The starting design is a small helical binder that lays its first and third helices against a MerR family transcriptional regulator from Staphylococcus. Everything said here about structure and binding comes from computer prediction, not measurement.

Target: MAYTFTLKDIIEITGVTKRTLHYYDEIGLLVPDKNDKNYRVYKQQDLEKLQKILILKSFDFDIAKIKQYISYDNEQLRKLLSEQISKLDKKISDLQLIRRSVLLRS

Starting design: QESEEEKEKQIEEFANFFYKFLALIVESFMKKKKKKDDEEAIELLKDLTELFEANLLRFARVIEKKQQQ

Folding the sequences together gives this model.
Amino acid sequence: MAYTFTLKDIIEITGVTKRTLHYYDEIGLLVPDKNDKNYRVYKQQDLEKLQKILILKSFDFDIAKIKQYISYDNEQLRKLLSEQISKLDKKISDLQLIRRSVLLRS
Amino acid sequence: QESEEEKEKQIEEFANFFYKFLALIVESFMKKKKKKDDEEAIELLKDLTELFEANLLRFARVIEKKQQQ
């Protein structure tokens, strides 16, 4: 019998807020089952999915992209992550150029 | 005894999930072999590993509480 988790358990484990978990449920990104008292019940697969969501957020994917990508296999994700890393490198380079321009005008 | 075996299985499965996903991230960075990118990748992986280890410990603690109920 695998243990399941309440919303409070998920907050304790991950530090994600109650509002964020409600939002993920509302938009269909992370939808837990509900018990006979209509309380959210998270399975281990839900927690694994939440961890994947949080990691993808750290790579600056927006929620719409994360919702699309959460079901992708590892080879598809590897390609997408490689492309996202390239985009972040370009953004950093562009921002450094802008910062340099601003500093020269001061 | 049976609940102890299930606890250990759940904790192992959660740890395996994270390390598999971490390996995927490492492979993604290895495709871009710039010296500077490698340093940023190492720091990100360190931060993710530390976060995961904290979450794994909290996961194990929550499972322990449920087993005692």

Binder helix 1 runs from the target's N-terminus, past target L47 and I55, to target R78 and I85. Helix 3 covers target F5 and I13. Below, residues belong to the binder unless marked as the target's.

## Step 1

Q: E13 grazes target Q44 and E48. K66 packs against target Y3 and F5, hydrogen-bonds to the target T4 backbone and forms a salt bridge with target D9. Does predicted binding survive E13Q and K66R intact?

A: No, it weakens greatly. No reliable pose emerges, so contacts cannot explain why, although arginine keeps the positive charge. The starting design remains the working design.

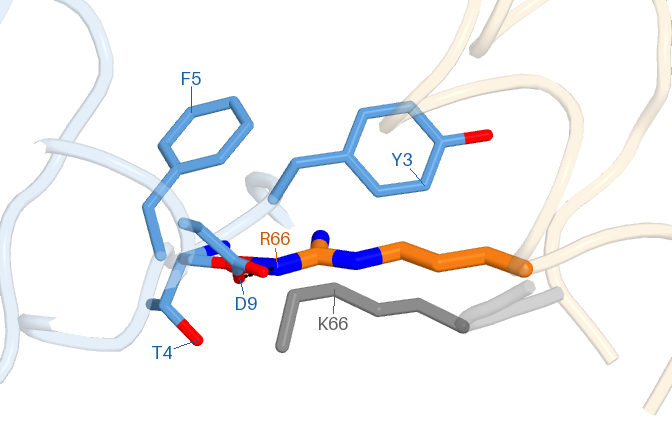
K66R beside target Y3, T4, F5 and D9, with the old side chain gray, the new one orange and target residues blue. The close-ups each come from a single predicted structure, whose polar contacts are dashed; the description keeps to bonds found in a majority of the models.

## Step 2

Q: N55 rests on target I13, and K66 bridges to target D9. Would a variant with N55Y and K66M be preferred over the working design?

A: No, the working design is predicted to bind far better. Methionine cannot form a salt bridge, but without a trustworthy pose the cause stays open.

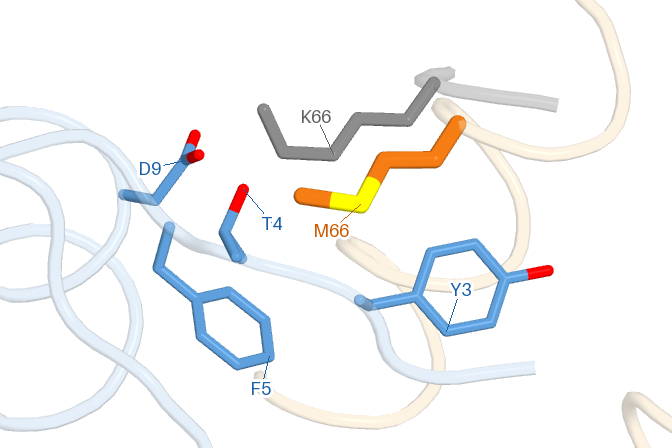
K66M beside target Y3, T4, F5 and D9.

## Step 3

Q: E13 skims target Q44 and E48, while L44 leans on target F59. Do E13D and L44I lose or gain predicted affinity?

A: Neither, so they are not kept. D13 stays peripheral and I44 makes no lasting contact, suggesting that the leucine contributes little.

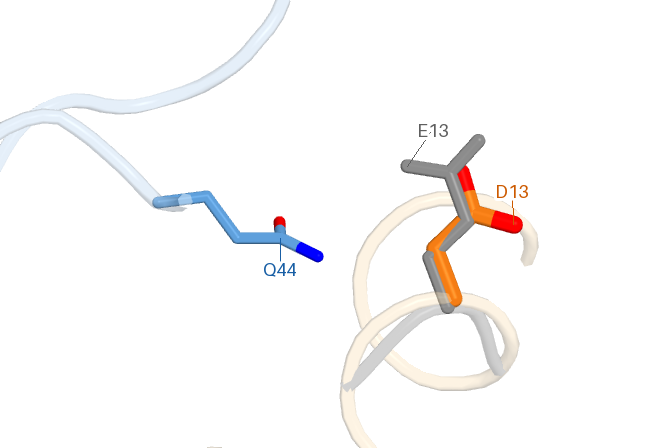
E13D near target Q44.

## Step 4

Q: K7 brushes target Y3, F29 packs against target F59 and I85, and L48 grazes target S58. Does modelled binding survive K7R, F29W and L48H?

A: No, it weakens. R7 changes little, and W29 keeps only target I85. H48 hydrogen-bonds to target S58 and meets target F59, but may be too polar for this greasy patch.

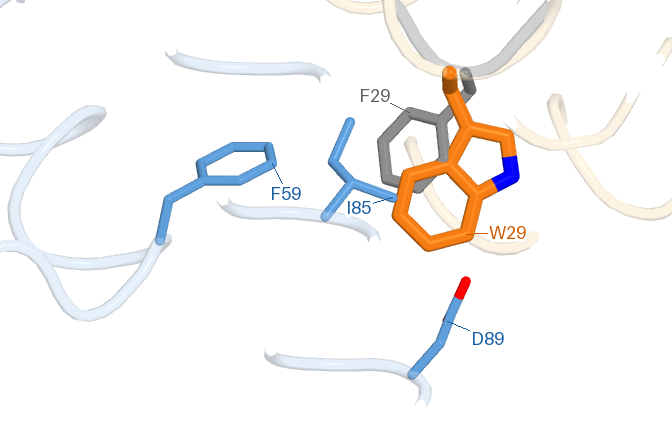
F29W with target F59, I85 and D89.

## Step 5

Q: E27 lightly touches target R78, and K32 forms a salt bridge with target D89. Would E27P with K32E be preferred for engaging the target?

A: No, the working design is predicted to bind better. E32 trades the bridge for a hydrogen bond to target S86, and P27 loses contact. L24 and S28 leave target L81, perhaps because proline distorts helix 1.

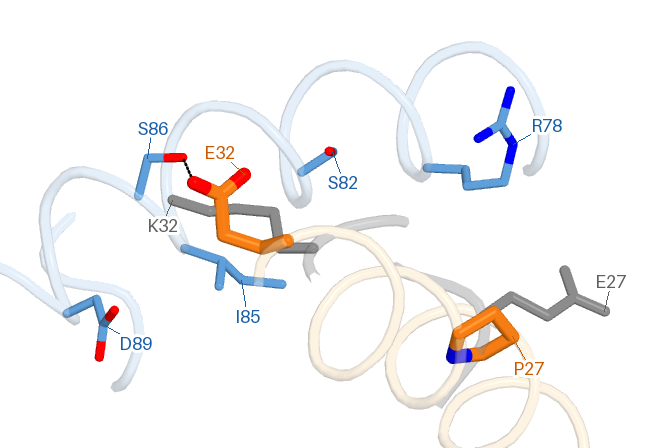
K32E and E27P with target R78, S82, I85, S86 and D89.

## Step 6

Q: E27 sits at the edge of target R78, and R58 lies against target I13. Do E27L and R58G lose or gain computed affinity?

A: They lose affinity, and no dependable pose forms. Glycine removes a packing side chain and may loosen helix 3, though either substitution could be responsible.

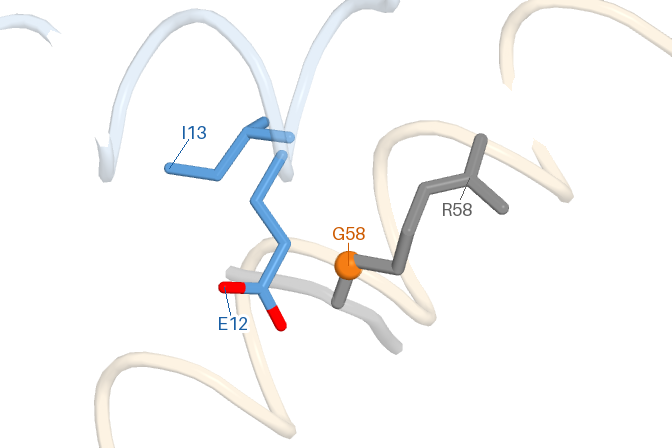
R58G beside target E12 and I13.

## Step 7

Q: E6 packs against target M1 and A2, K20 grazes target N74, and N55 rests on target I13. Does predicted binding survive E6R, K20Q and N55R?

A: Yes, and it improves, making this the working design. R6 adds target Y3 and a hydrogen bond to the target M1 backbone. R55 reaches target T14 and hydrogen-bonds to target Q51, while Q20 loses contact. Arginine's reach plausibly helps, though no substitution is isolated.

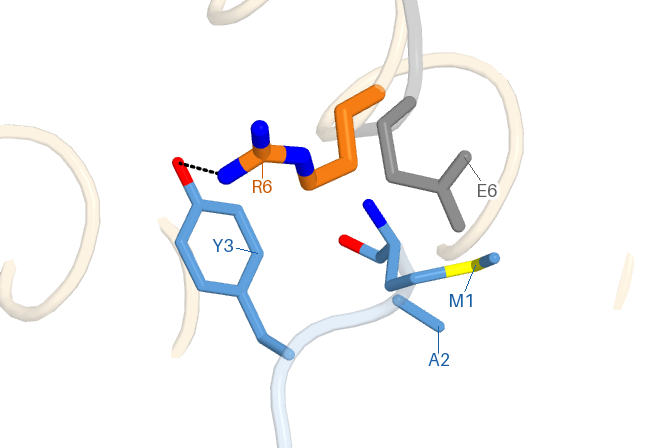
E6R with target M1, A2 and Y3.

## Step 8

Q: F18 has no stable target contact, and K32 now lies against target S82. Would the F18S and K32N variant be preferred?

A: Yes, it is predicted to bind better, and both substitutions carry forward. S18 hydrogen-bonds to target Q51, while N32 only skims target S86 and D89. F17, I25 and K35 gain packing, so removing the bulky ring may let the binder settle more closely.

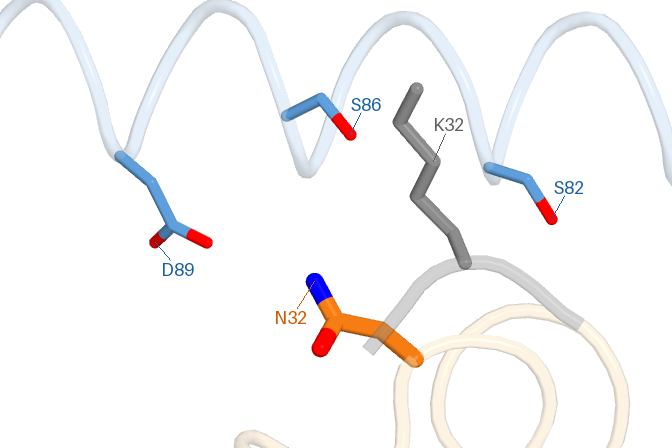
K32N near target S82, S86 and D89.

## Step 9

Q: F14 packs against target L47, E48 and Q51. K35 touches target I85 and bridges to target D89, as K66 does to target D9. Do F14W, K35V and K66E lose or gain predicted affinity?

A: They lose a great deal. W14 keeps the same neighbors, but V35 nearly disengages and E66 holds only target Y3. The lost salt bridges, and an acid placed near target D9, are likely costs.

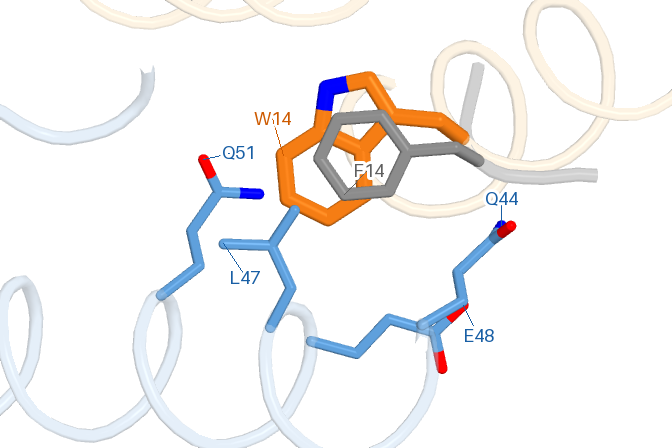
F14W with target Q44, L47, E48 and Q51.

## Step 10

Q: L24 packs against target N74, L77 and R78. K31 sits near the like-charged target R78, and L44 now lacks steady contact. Does modelled binding survive L24T, K31E and L44F?

A: Yes, and it improves, so all three join the working design. T24 keeps the same partners, and F44 reaches target F59. E31 bridges to target R78 and hydrogen-bonds to target S82. Turning repulsion into attraction probably helps, as may the aromatic packing.

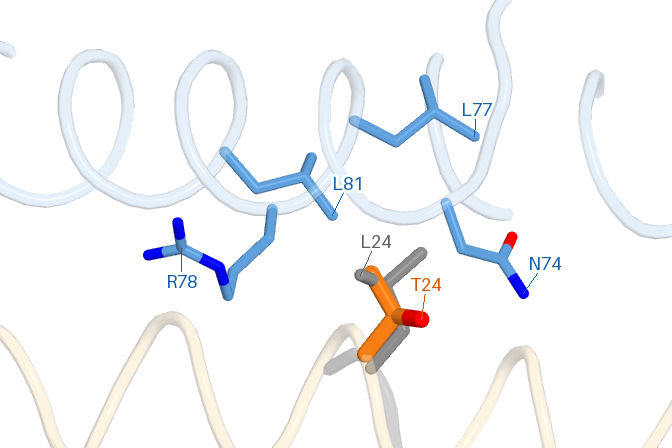
L24T with target N74, L77, R78 and L81.

## Step 11

Q: I25 packs against target I55 and F59, E27 against target R78, and K66 against target Y3 and F5. Would I25L, E27K and K66F together be preferred?

A: No, the working design is predicted to bind far better. With no credible pose, repulsion between K27 and target R78 is only a guess at the cause.

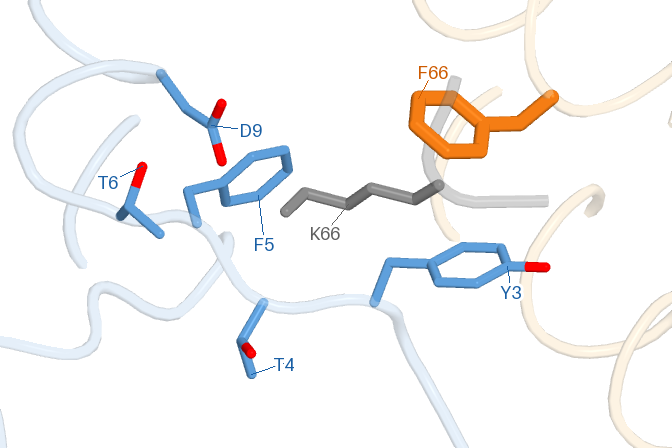
K66F, laid onto the earlier design's pose, with target Y3, T4, F5, T6 and D9.

## Step 12

Q: F17 lies on target E48 and K52. S28 hydrogen-bonds to the target R78 backbone and touches target L81 and S82. Do F17K and S28E lose or gain computed affinity?

A: They lose affinity, despite new salt bridges from K17 to target E48 and from E28 to target R78. The backbone hydrogen bond and the packing on target K52 disappear, suggesting that close fit matters more here than added charge pairs.

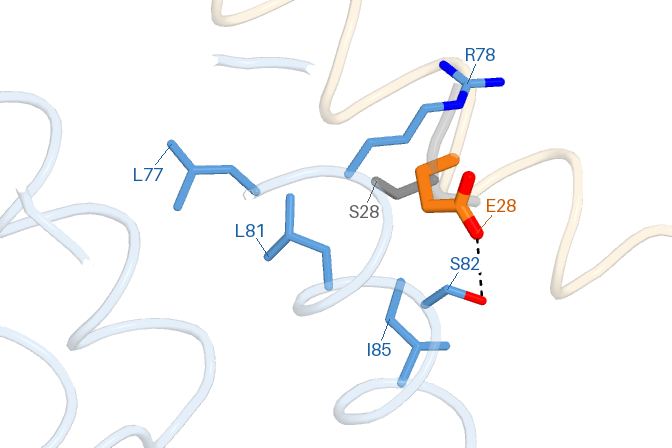
S28E with target L77, R78, L81, S82 and I85.

## Step 13

Q: F21 packs against target K52 and I55, K35 bridges to target D89, and R55 hydrogen-bonds to target Q51. Does predicted binding survive F21Q, K35H and R55L?

A: No, it weakens. Q21 leaves target K52 and hydrogen-bonds to target N74, H35 hydrogen-bonds to target D89, and L55 rests on target I13. These contacts apparently cannot replace the ring, salt bridge and bond to target Q51.

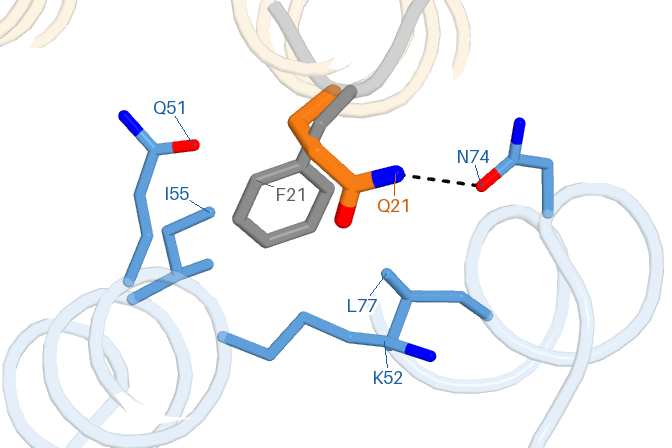
F21Q with target Q51, K52, I55, N74 and L77.

## Step 14

Q: F14 covers target Q44, L47, E48 and Q51, while F59 covers target F5, I13 and L47. Would F14I with F59M be preferred?

A: No, the working design is predicted to bind far better. I14 loses target E48 and Q51, M59 loses target F5, and Q10 loses some grip on target Q44. Flat rings probably fill this region better than aliphatic chains.

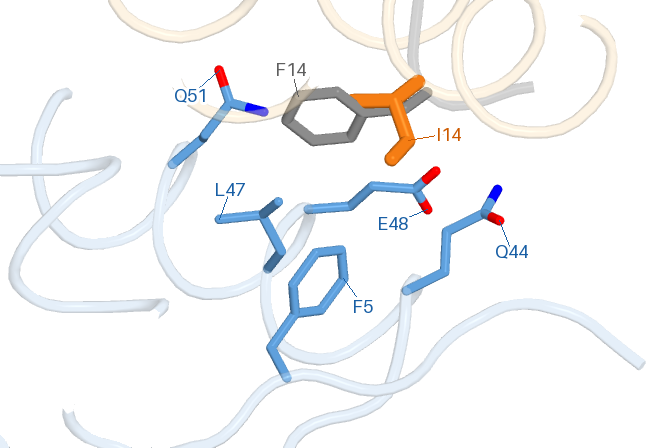
F14I with target F5, Q44, L47, E48 and Q51.

## Step 15

Q: S3 grazes target Y3, F29 packs against target F59 and I85, and R58 against target I13. Do S3D, F29M and R58I lose or gain predicted affinity?

A: Neither, and the working design stays. D3 remains marginal, M29 keeps only target I85, and I58 adds target E12. New hydrogen bonds from N32 to target S82 may offset K35's lost salt bridge.

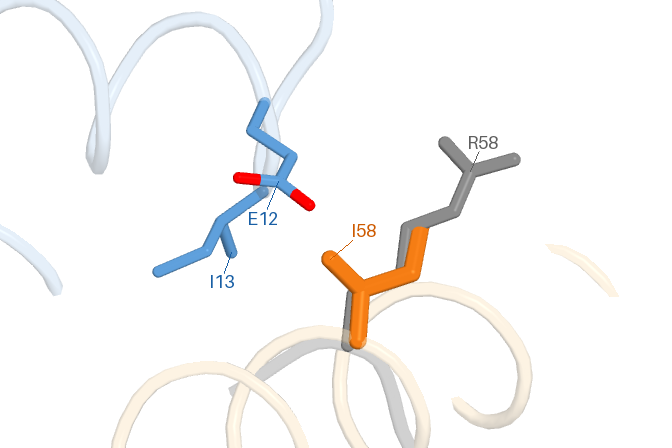
R58I beside target E12 and I13.

## Step 16

Q: E27 rests on target R78, S28 bonds to that residue's backbone, and Q67 brushes target Y3. Does modelled binding survive E27L, S28E and Q67N?

A: No, it weakens greatly. L27 nearly disengages, while N67 hydrogen-bonds to target Y3. E28 again swaps the backbone bond for a salt bridge, and may crowd E31, which loses its bond to target S82.

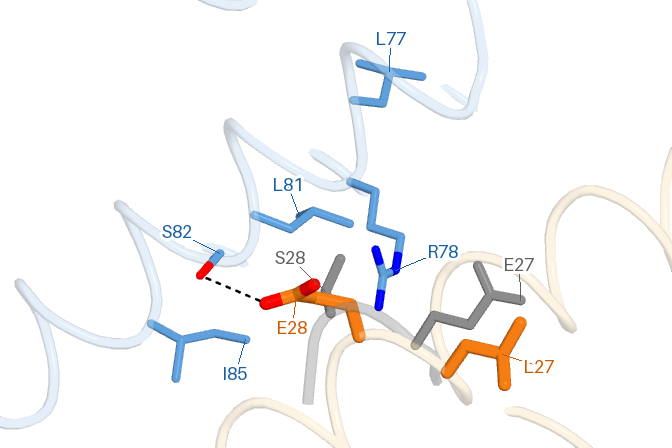
S28E and E27L with target L77, R78, L81, S82 and I85.

## Step 17

Q: F14 spans target Q44, L47, E48 and Q51. K66 engages target Y3, T4, F5 and D9. Would F14H with K66V be preferred?

A: No; neither design is predicted to bind better, so the working design stays. H14 keeps a flat ring and hydrogen-bonds to target E48 and Q51. That may compensate for V66, which touches only target Y3, so the lysine is not indispensable.

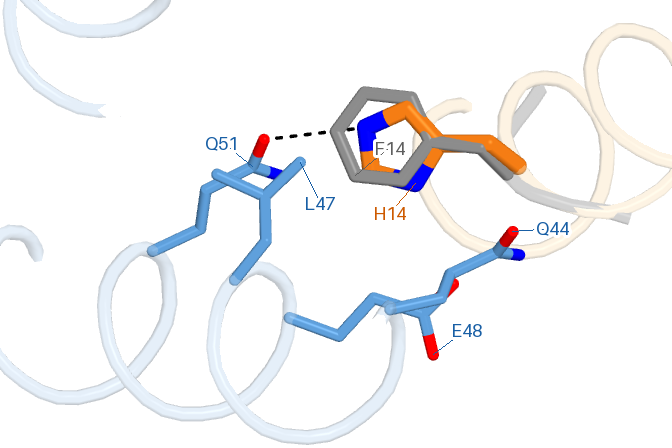
F14H with target Q44, L47, E48 and Q51.

## What the target wants

The best design comes from step 10 and is predicted to bind far better than the start. It carries E6R, F18S, K20Q, L24T, K31E, K32N, L44F and N55R.

Final design: QESEERKEKQIEEFANFSYQFLATIVESFMENKKKKDDEEAIEFLKDLTELFEARLLRFARVIEKKQQQ

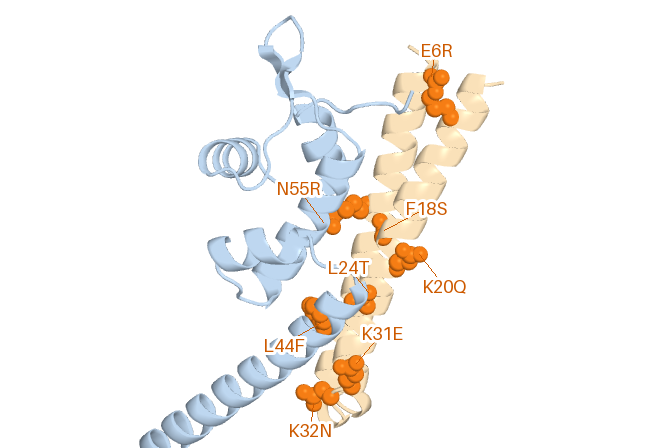
The final complex, with the target pale blue, the binder pale orange and the changed side chains as orange spheres.

Since substitutions come in groups, advice on any single position is an inference. The predictions favor flat rings at binder positions 14 and 59 around target L47, and at 17 and 21 along target E48, K52 and I55. Hydrophobic side chains at 25, 29 and 44 suit target F59, as V62 and I63 suit target F5.

Around this core, they favor hydrogen bonds from R6 and Q10 to the target's N-terminal backbone, and from S18 and R55 to target Q51. Target R78 suits a small serine at 28 and an acid at 31. Lysines at 35, 65 and 66 match target D89, E12 and D9, although the bridges at 35 and 66 can be lost without net cost in some combinations.

They disfavor glutamate at 28, proline or glycine within the contacting helices, like charges facing target R78 or D9, and giving up the rings at 14 and 59 together.